# Designing a minibinder against an actinomycete Aha1-like domain

The target is an actinomycete protein containing an Activator of Hsp90 ATPase homologue 1/2-like C-terminal domain.

Target sequence: MSDARDTIEWGTSRTEGDTHTLHWVLRLRHPVAEVWAAVATPEGLPGWLAAADVLEPRLGGAVTLRWLNHEDPAAAAHSGRVTAWDPDVVAEYTIDLHGRCRFHLEPAGTGRSTLRFTNELVGDDSFRRDCLAGWHNHFEFLVDALDGRPKDWSTWSQDRWSELRRQYD

The starting design, an 86-residue minibinder: PARGLSIKQFKALVDFAGGLTRRQQRVFVRVIEEAERDGQDDVDDIMRRIRRELPDASEDSLEFLERSARGIVAYRRAEDDDDDDE

A model of the two together, with the target as the first chain:
């Protein structure tokens, strides 16, 4: 098993004014249905990203994500709306300061998927870099979760986030 | 271009990606708000106070707090320049 860095291609970003668009292409050795379950269900999301305290699975539905890489589990819920929903194809959550988070799935042959991820957000250049590192780190958890190893959040530390941040320009 | 980092953005980033304890976040926000009330915008002085109150914080956490302090001070200066009256 290669380490997560070998599995995740580097993200890219484009900036127009103070709006940044972050982008990843993840080439996953899992069928679309498994990737969909990981990114678009309350059962899957906590293994790599967040507890979905609310997820109404339809355009305009409410979503509340509670980030789990936090030492204080009471603290980190952020709310927004489902802004695109096409089962097995697109899930998009737009959450206040975290911005627009879009997961687009395509089959890529037997048992394989391509996940195209986009995050559109507003902030300065430092915020852009912090978010690039944050998403990259969570995608490392996604790969492990899809392989049957959901994140044990009690072992989370900022070390990997800090390392990744130093590597993004 | 963006005008630094608001305290709301800082808190959202801590929740998404940061490694700060709730106590560390609370101390930082208190110190940064006290500095604002006192008209202090020297990041080195702000970080001296932070290091005193968080003596066990890792260097990675302190780097994050320092870039955050720089962003928040920049944000405040941009807001002050845009305000009509005080």

The site on the target includes an aromatic patch formed by W67, H98, W135 and H138, bordered by H70 and H78. Beside it lie F127 and D130 on one helix, and Q158, D159, W161, R165 and R166 on a helical stretch near the C-terminus. The binder approaches mainly with helix 1, the loop that follows it, and helix 4.

Every structure and binding outcome described here is a computational prediction, with no measurement behind it. Each design makes one substitution in the best binder so far, which we call the reference.

## Q9K

Q9K is probably a neutral change, going by the prediction. In binder helix 1, Q9 donates a hydrogen bond to the backbone of target V122. Lysine keeps that bond and also lies against target F127. Both side chains are long and end in a donor, which may be why they are interchangeable here. The reference keeps Q9.

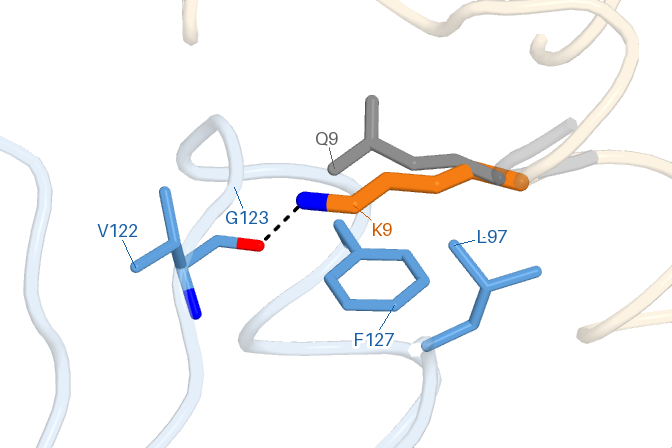
Q9K beside target V122 and F127, with the old side chain in gray, the new one in orange and target residues in blue. Throughout, dashed lines are the polar contacts of just the one model drawn; the text counts only contacts that most of the models share.

## L5K

Binding by the L5K variant is predicted to trail that of the reference. L5, in the binder's N-terminal loop, rests against target F127. Lysine still reaches the ring and adds a salt bridge to target D130. That looks attractive, but an exposed ion pair is often worth little, and it probably fails to repay the loss of leucine's branched hydrophobic surface. L5 stays.

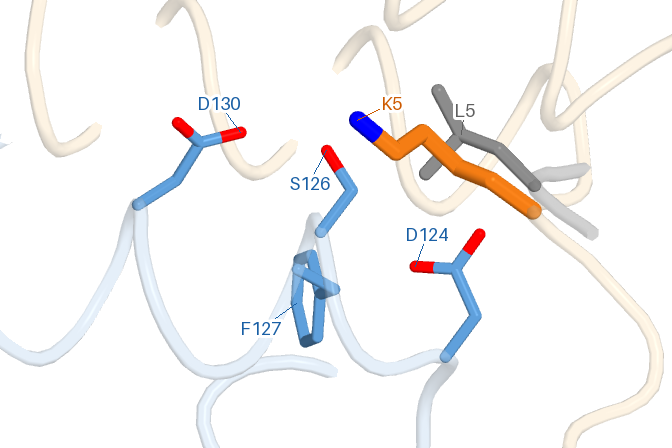
L5K with target F127 and D130.

## G18P

Variant G18P behaves as a severely compromised binder in the prediction. G18, in the loop after binder helix 1, only grazes target N69, W156 and W161. With proline, the complex has no reliable placement, so we have no new contacts to read. Proline restricts the backbone and removes its amide hydrogen, and either could upset a loop this close to the target. The substitution is dropped.

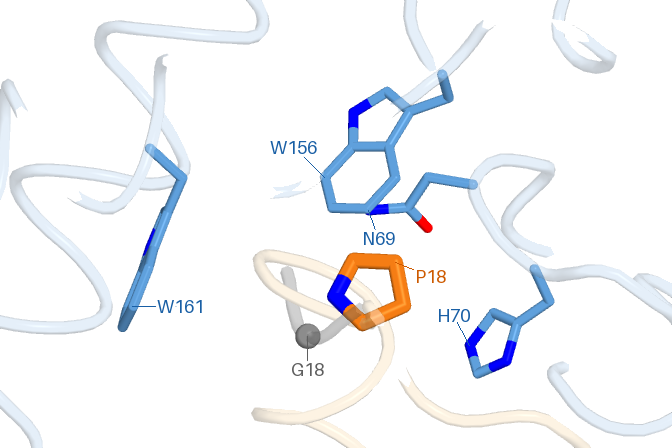
G18P near target N69, W156 and W161.

## F16K

F16K is probably a much worse binder, according to the model. From binder helix 1, F16 sits among target W67, H98, G134, W135 and H138, while its backbone hydrogen-bonds to N69 and H138. The lysine variant cannot be positioned with confidence. Presumably a flexible, charged side chain neither fills this aromatic pocket nor tolerates burial in it. F16 is retained.

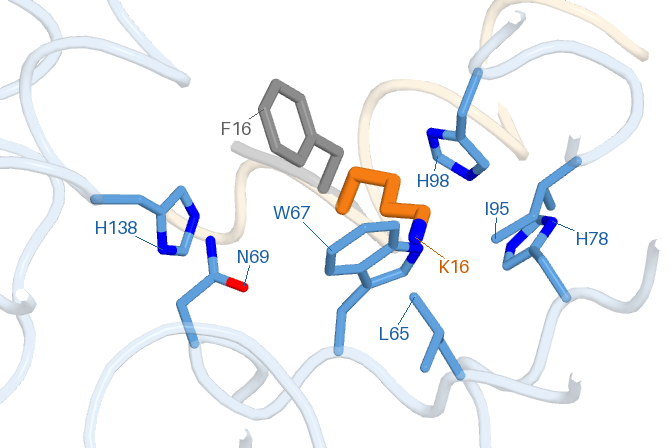
F16K laid onto the earlier design's pose, with target W67, H98 and H138.

## A17I

Predicted binding by the A17I variant falls short of the reference. A17, just past binder helix 1, touches target W161. Isoleucine keeps that contact and gains a backbone hydrogen bond to target N69. Elsewhere, the backbone of binder A12 bonds to target H98, and binder E63 loses its salt bridge to target R166. These mixed changes do not settle the cause, though a β-branched residue may be awkward in this loop. We keep A17.

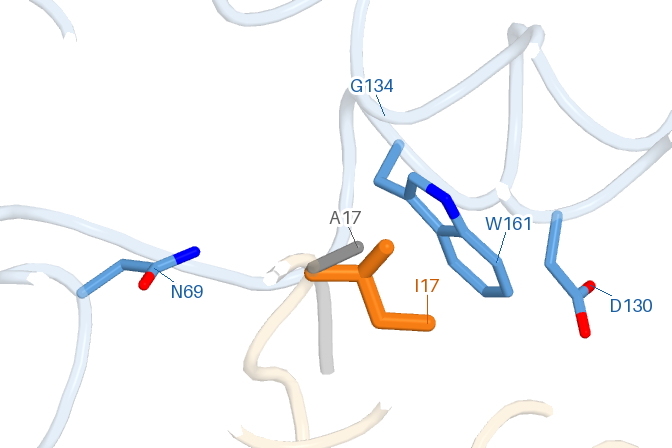
A17I with target N69 and W161.

## D15A

Variant D15A is modelled as a badly compromised binder. D15, in binder helix 1, lies against target W67, H70, A76 and H78 and hydrogen-bonds to both histidines. Alanine retains only the contacts with W67 and A76, and the salt bridge from binder E63 to target R166 also goes. The likeliest explanation is that the histidines have lost their carboxylate partner. D15 remains.

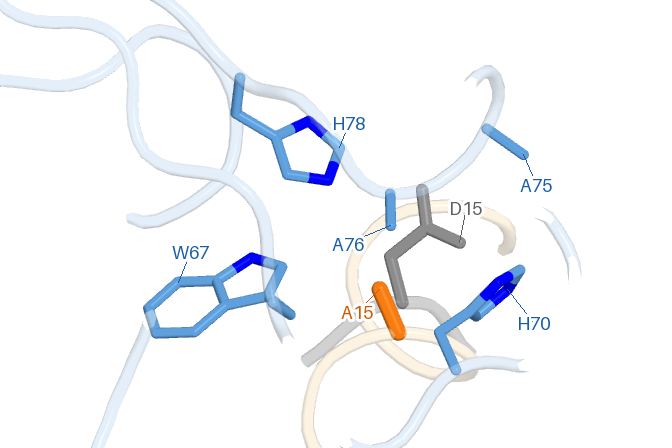
D15A among target W67, H70, A76 and H78.

## R67E

R67E is probably neutral for predicted binding. In binder helix 4, R67 forms a salt bridge with target D130 but also lies against the like-charged R165. Glutamate changes partners, pairing with target R129 and R165 and hydrogen-bonding to S126.

Binder F64 gains contact with target D130 and R165, and the backbone of binder L20 bonds to target Q158. Binder D60 is no longer close to target D159, while binder E63 loses its bridge to target R166. This part of the target offers both charges, so one network apparently replaces another at little cost. The reference keeps R67.

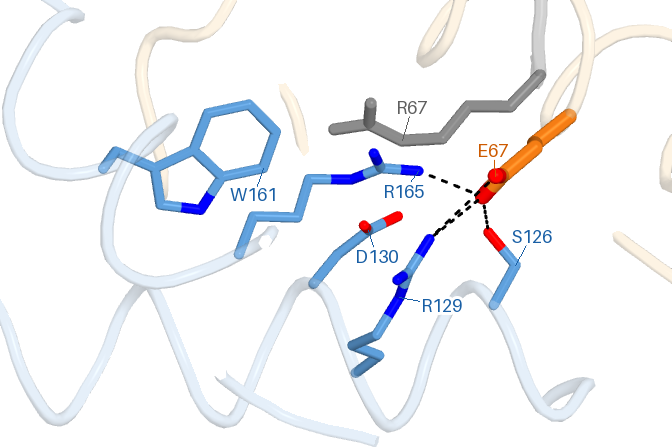
R67E with target S126, R129, D130 and R165.

## R67N

Binding by the R67N variant is computed to lag far behind the reference. The arginine's salt bridge to target D130 and its contact with R165 are given up, and no dependable binding mode emerges. Since glutamate is tolerated, positive charge cannot be the requirement. Asparagine may be too short to reach either set of partners, and it is both uncharged and a poorer helix former. It is not carried forward.

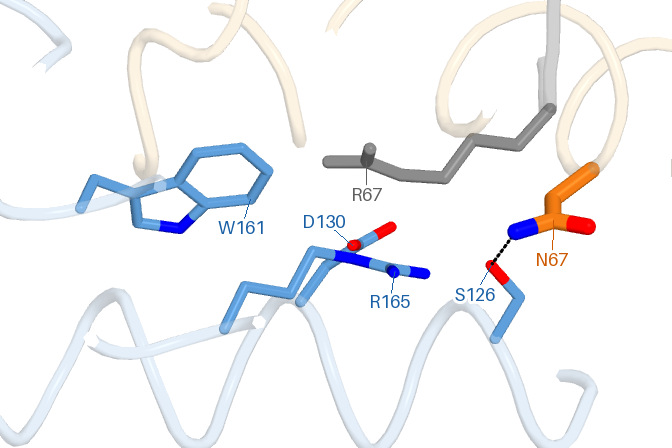
R67N near target D130 and R165.

## G18A

Variant G18A behaves as an improved binder in the model. Where glycine barely reaches the target, alanine sits against W161 and makes a backbone hydrogen bond to N69. The backbone of neighbouring binder G19 gains a bond to target Q158, although binder D15 loses its packing against target H70 and binder F16 its backbone bond to N69.

A methyl group plausibly adds a little hydrophobic contact and steadies the loop, without proline's ring or its missing amide hydrogen. G18A becomes the reference.

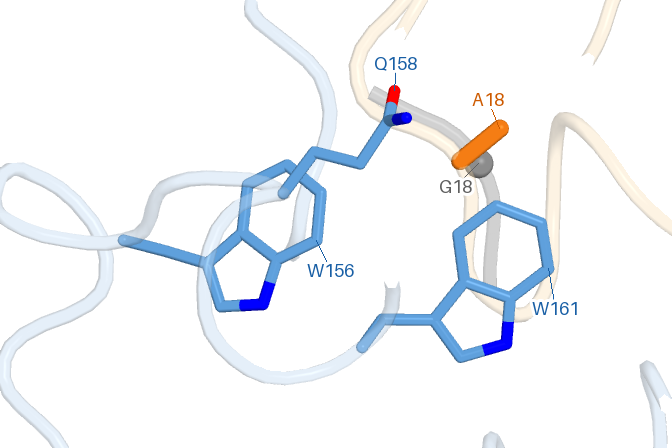
G18A with target W156, Q158 and W161.

## F16Y

F16Y is probably a far weaker binder, on the computed evidence. In the reference, binder F16 still occupies the pocket of target W67, H98, G134, W135 and H138. Adding just a hydroxyl leaves the model unable to settle on a pose. Taken with F16K, this suggests a snug pocket that has no room or suitable partner for a polar tip, even on an aromatic ring. Phenylalanine stays.

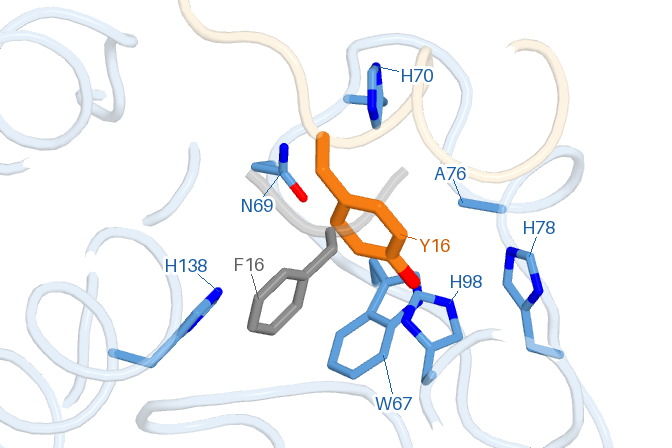
F16Y laid onto the earlier design's pose, with target W67, H78, H98 and H138.

## D15G

Predicted binding by the D15G variant falls well below that of the reference. Binder D15 now lies against target W67, A76 and H78 and hydrogen-bonds to H78, whereas glycine merely brushes this region. The backbone bonds from binder V14, F16 and A18 to target H70, H138 and N69, respectively, disappear. New bonds from binder F16 to target N69 and binder Q25 to target H70 do not appear to compensate. Glycine removes the carboxylate, as alanine does, and may also loosen helix 1. D15 is kept.

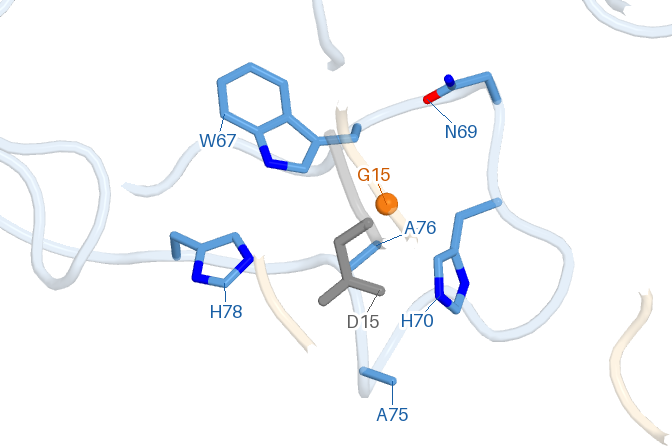
D15G beside target W67, H70, A76 and H78.

## A12Q

Variant A12Q is modelled as roughly equivalent to the reference. A12, in binder helix 1, touches target L97. Glutamine preserves this and extends to target H98, making a hydrogen bond. Binder A2 gains contact with target D18 and G123, while binder A18 loses contact with target W161. There seems to be room for a longer side chain, but the extra bond brings no clear benefit. A12 stays in the reference.

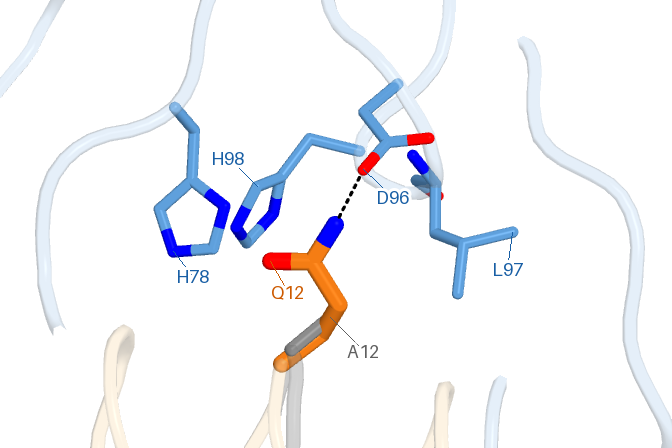
A12Q with target L97 and H98.

## D15N

D15N is predicted to be a much worse binder. Asparagine has nearly the shape of aspartate, still touches target W67 and A76, and hydrogen-bonds to both H70 and H78. However, the backbone bonds from binder V14 to target H70 and binder A18 to target N69 are lost, along with the bridge from binder E63 to target R166.

Alanine, glycine and asparagine all lack the negative charge, so I infer that the charge itself matters beside these histidines. Neutral hydrogen bonds seem insufficient, and D15 remains.

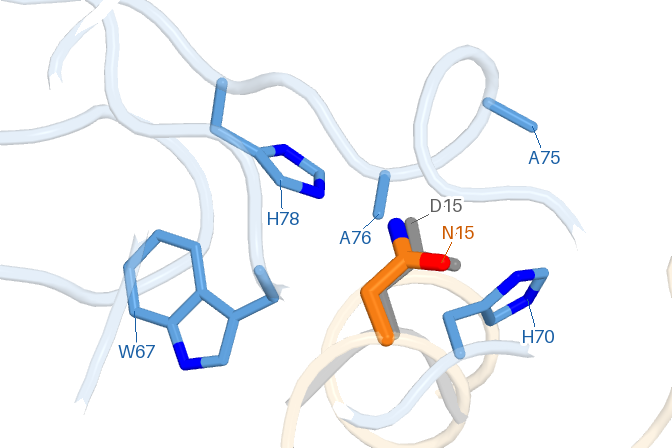
D15N with target W67, H70, A76 and H78.

## D60N

Binding by the D60N variant is predicted to surpass that of the reference. D60, in binder helix 4, forms a salt bridge with target R166, touches S162 and makes a backbone bond to Q158, but it sits near the like-charged D159. Asparagine hydrogen-bonds to both D159 and R166 and lies against Q158 and S162. An amide can donate to the acid and accept from the arginine, which probably turns a repulsion into a useful contact.

The binder's backbone bonds also rearrange: A18 switches from target N69 to Q158, F16 regains N69, and V14 and G19 lose their bonds to H70 and Q158. Binder A2 gains contact with target G123. D60N joins G18A in the reference.

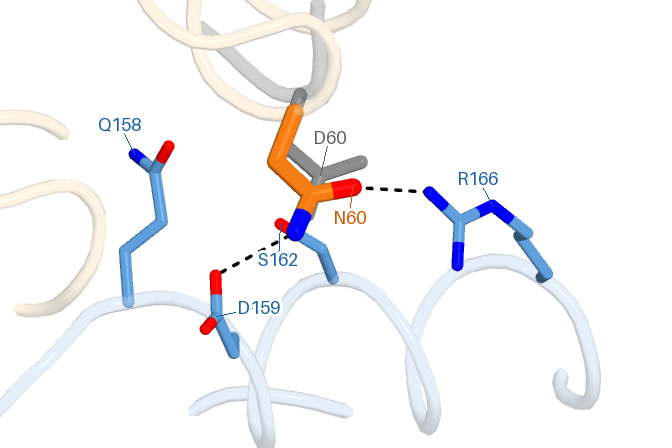
D60N among target Q158, D159, S162 and R166.

## N60E

Variant N60E behaves as a heavily compromised binder in the prediction. Glutamate keeps contact with target S162 and makes a backbone bond to Q158, but loses the hydrogen bonds to D159 and R166. It restores negative charge beside D159 without the salt bridge that aspartate had, which probably accounts for much of the drop. Several backbone bonds shift elsewhere, and binder S58 loses its hydrogen bond to target Q158. N60 is retained.

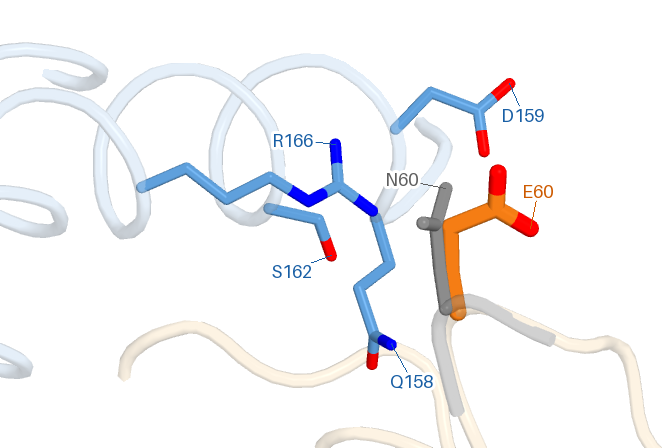
N60E with target Q158, D159, S162 and R166.

## The final design: G18A/D60N

The best design overall is G18A/D60N. It is predicted to bind far better than the starting design, and its interface is modelled with confidence.

Final sequence: PARGLSIKQFKALVDFAAGLTRRQQRVFVRVIEEAERDGQDDVDDIMRRIRRELPDASENSLEFLERSARGIVAYRRAEDDDDDDE

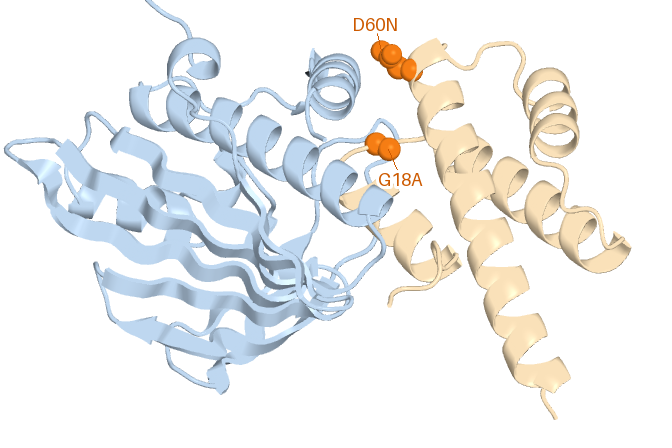
The whole final complex, with the target in pale blue, the binder in pale orange and the G18A/D60N side chains as orange spheres.

## What this target wants from a binder

The predictions favor an interface built around binder D15 and F16. Position 16 needs a nonpolar ring in the pocket formed by target W67, H98, W135 and H138, where both lysine and tyrosine fare badly. Position 15 needs aspartate beside target H78, and even its neutral amide is a poor replacement.

In the following loop, the models prefer alanine at binder positions 17 and 18, against target W161. Avoid isoleucine at 17 and proline at 18. On helix 4, position 60 does best with a neutral amide linking target D159 and R166, and worse with either acid. Position 67 accepts a long side chain of either charge, but not asparagine.

Near target F127, the predictions favor leucine over lysine at binder position 5, while positions 9 and 12 tolerate lysine and glutamine, respectively. An added hydrogen bond or salt bridge does not by itself raise predicted affinity, so judge each by what it replaces and which charges lie nearby.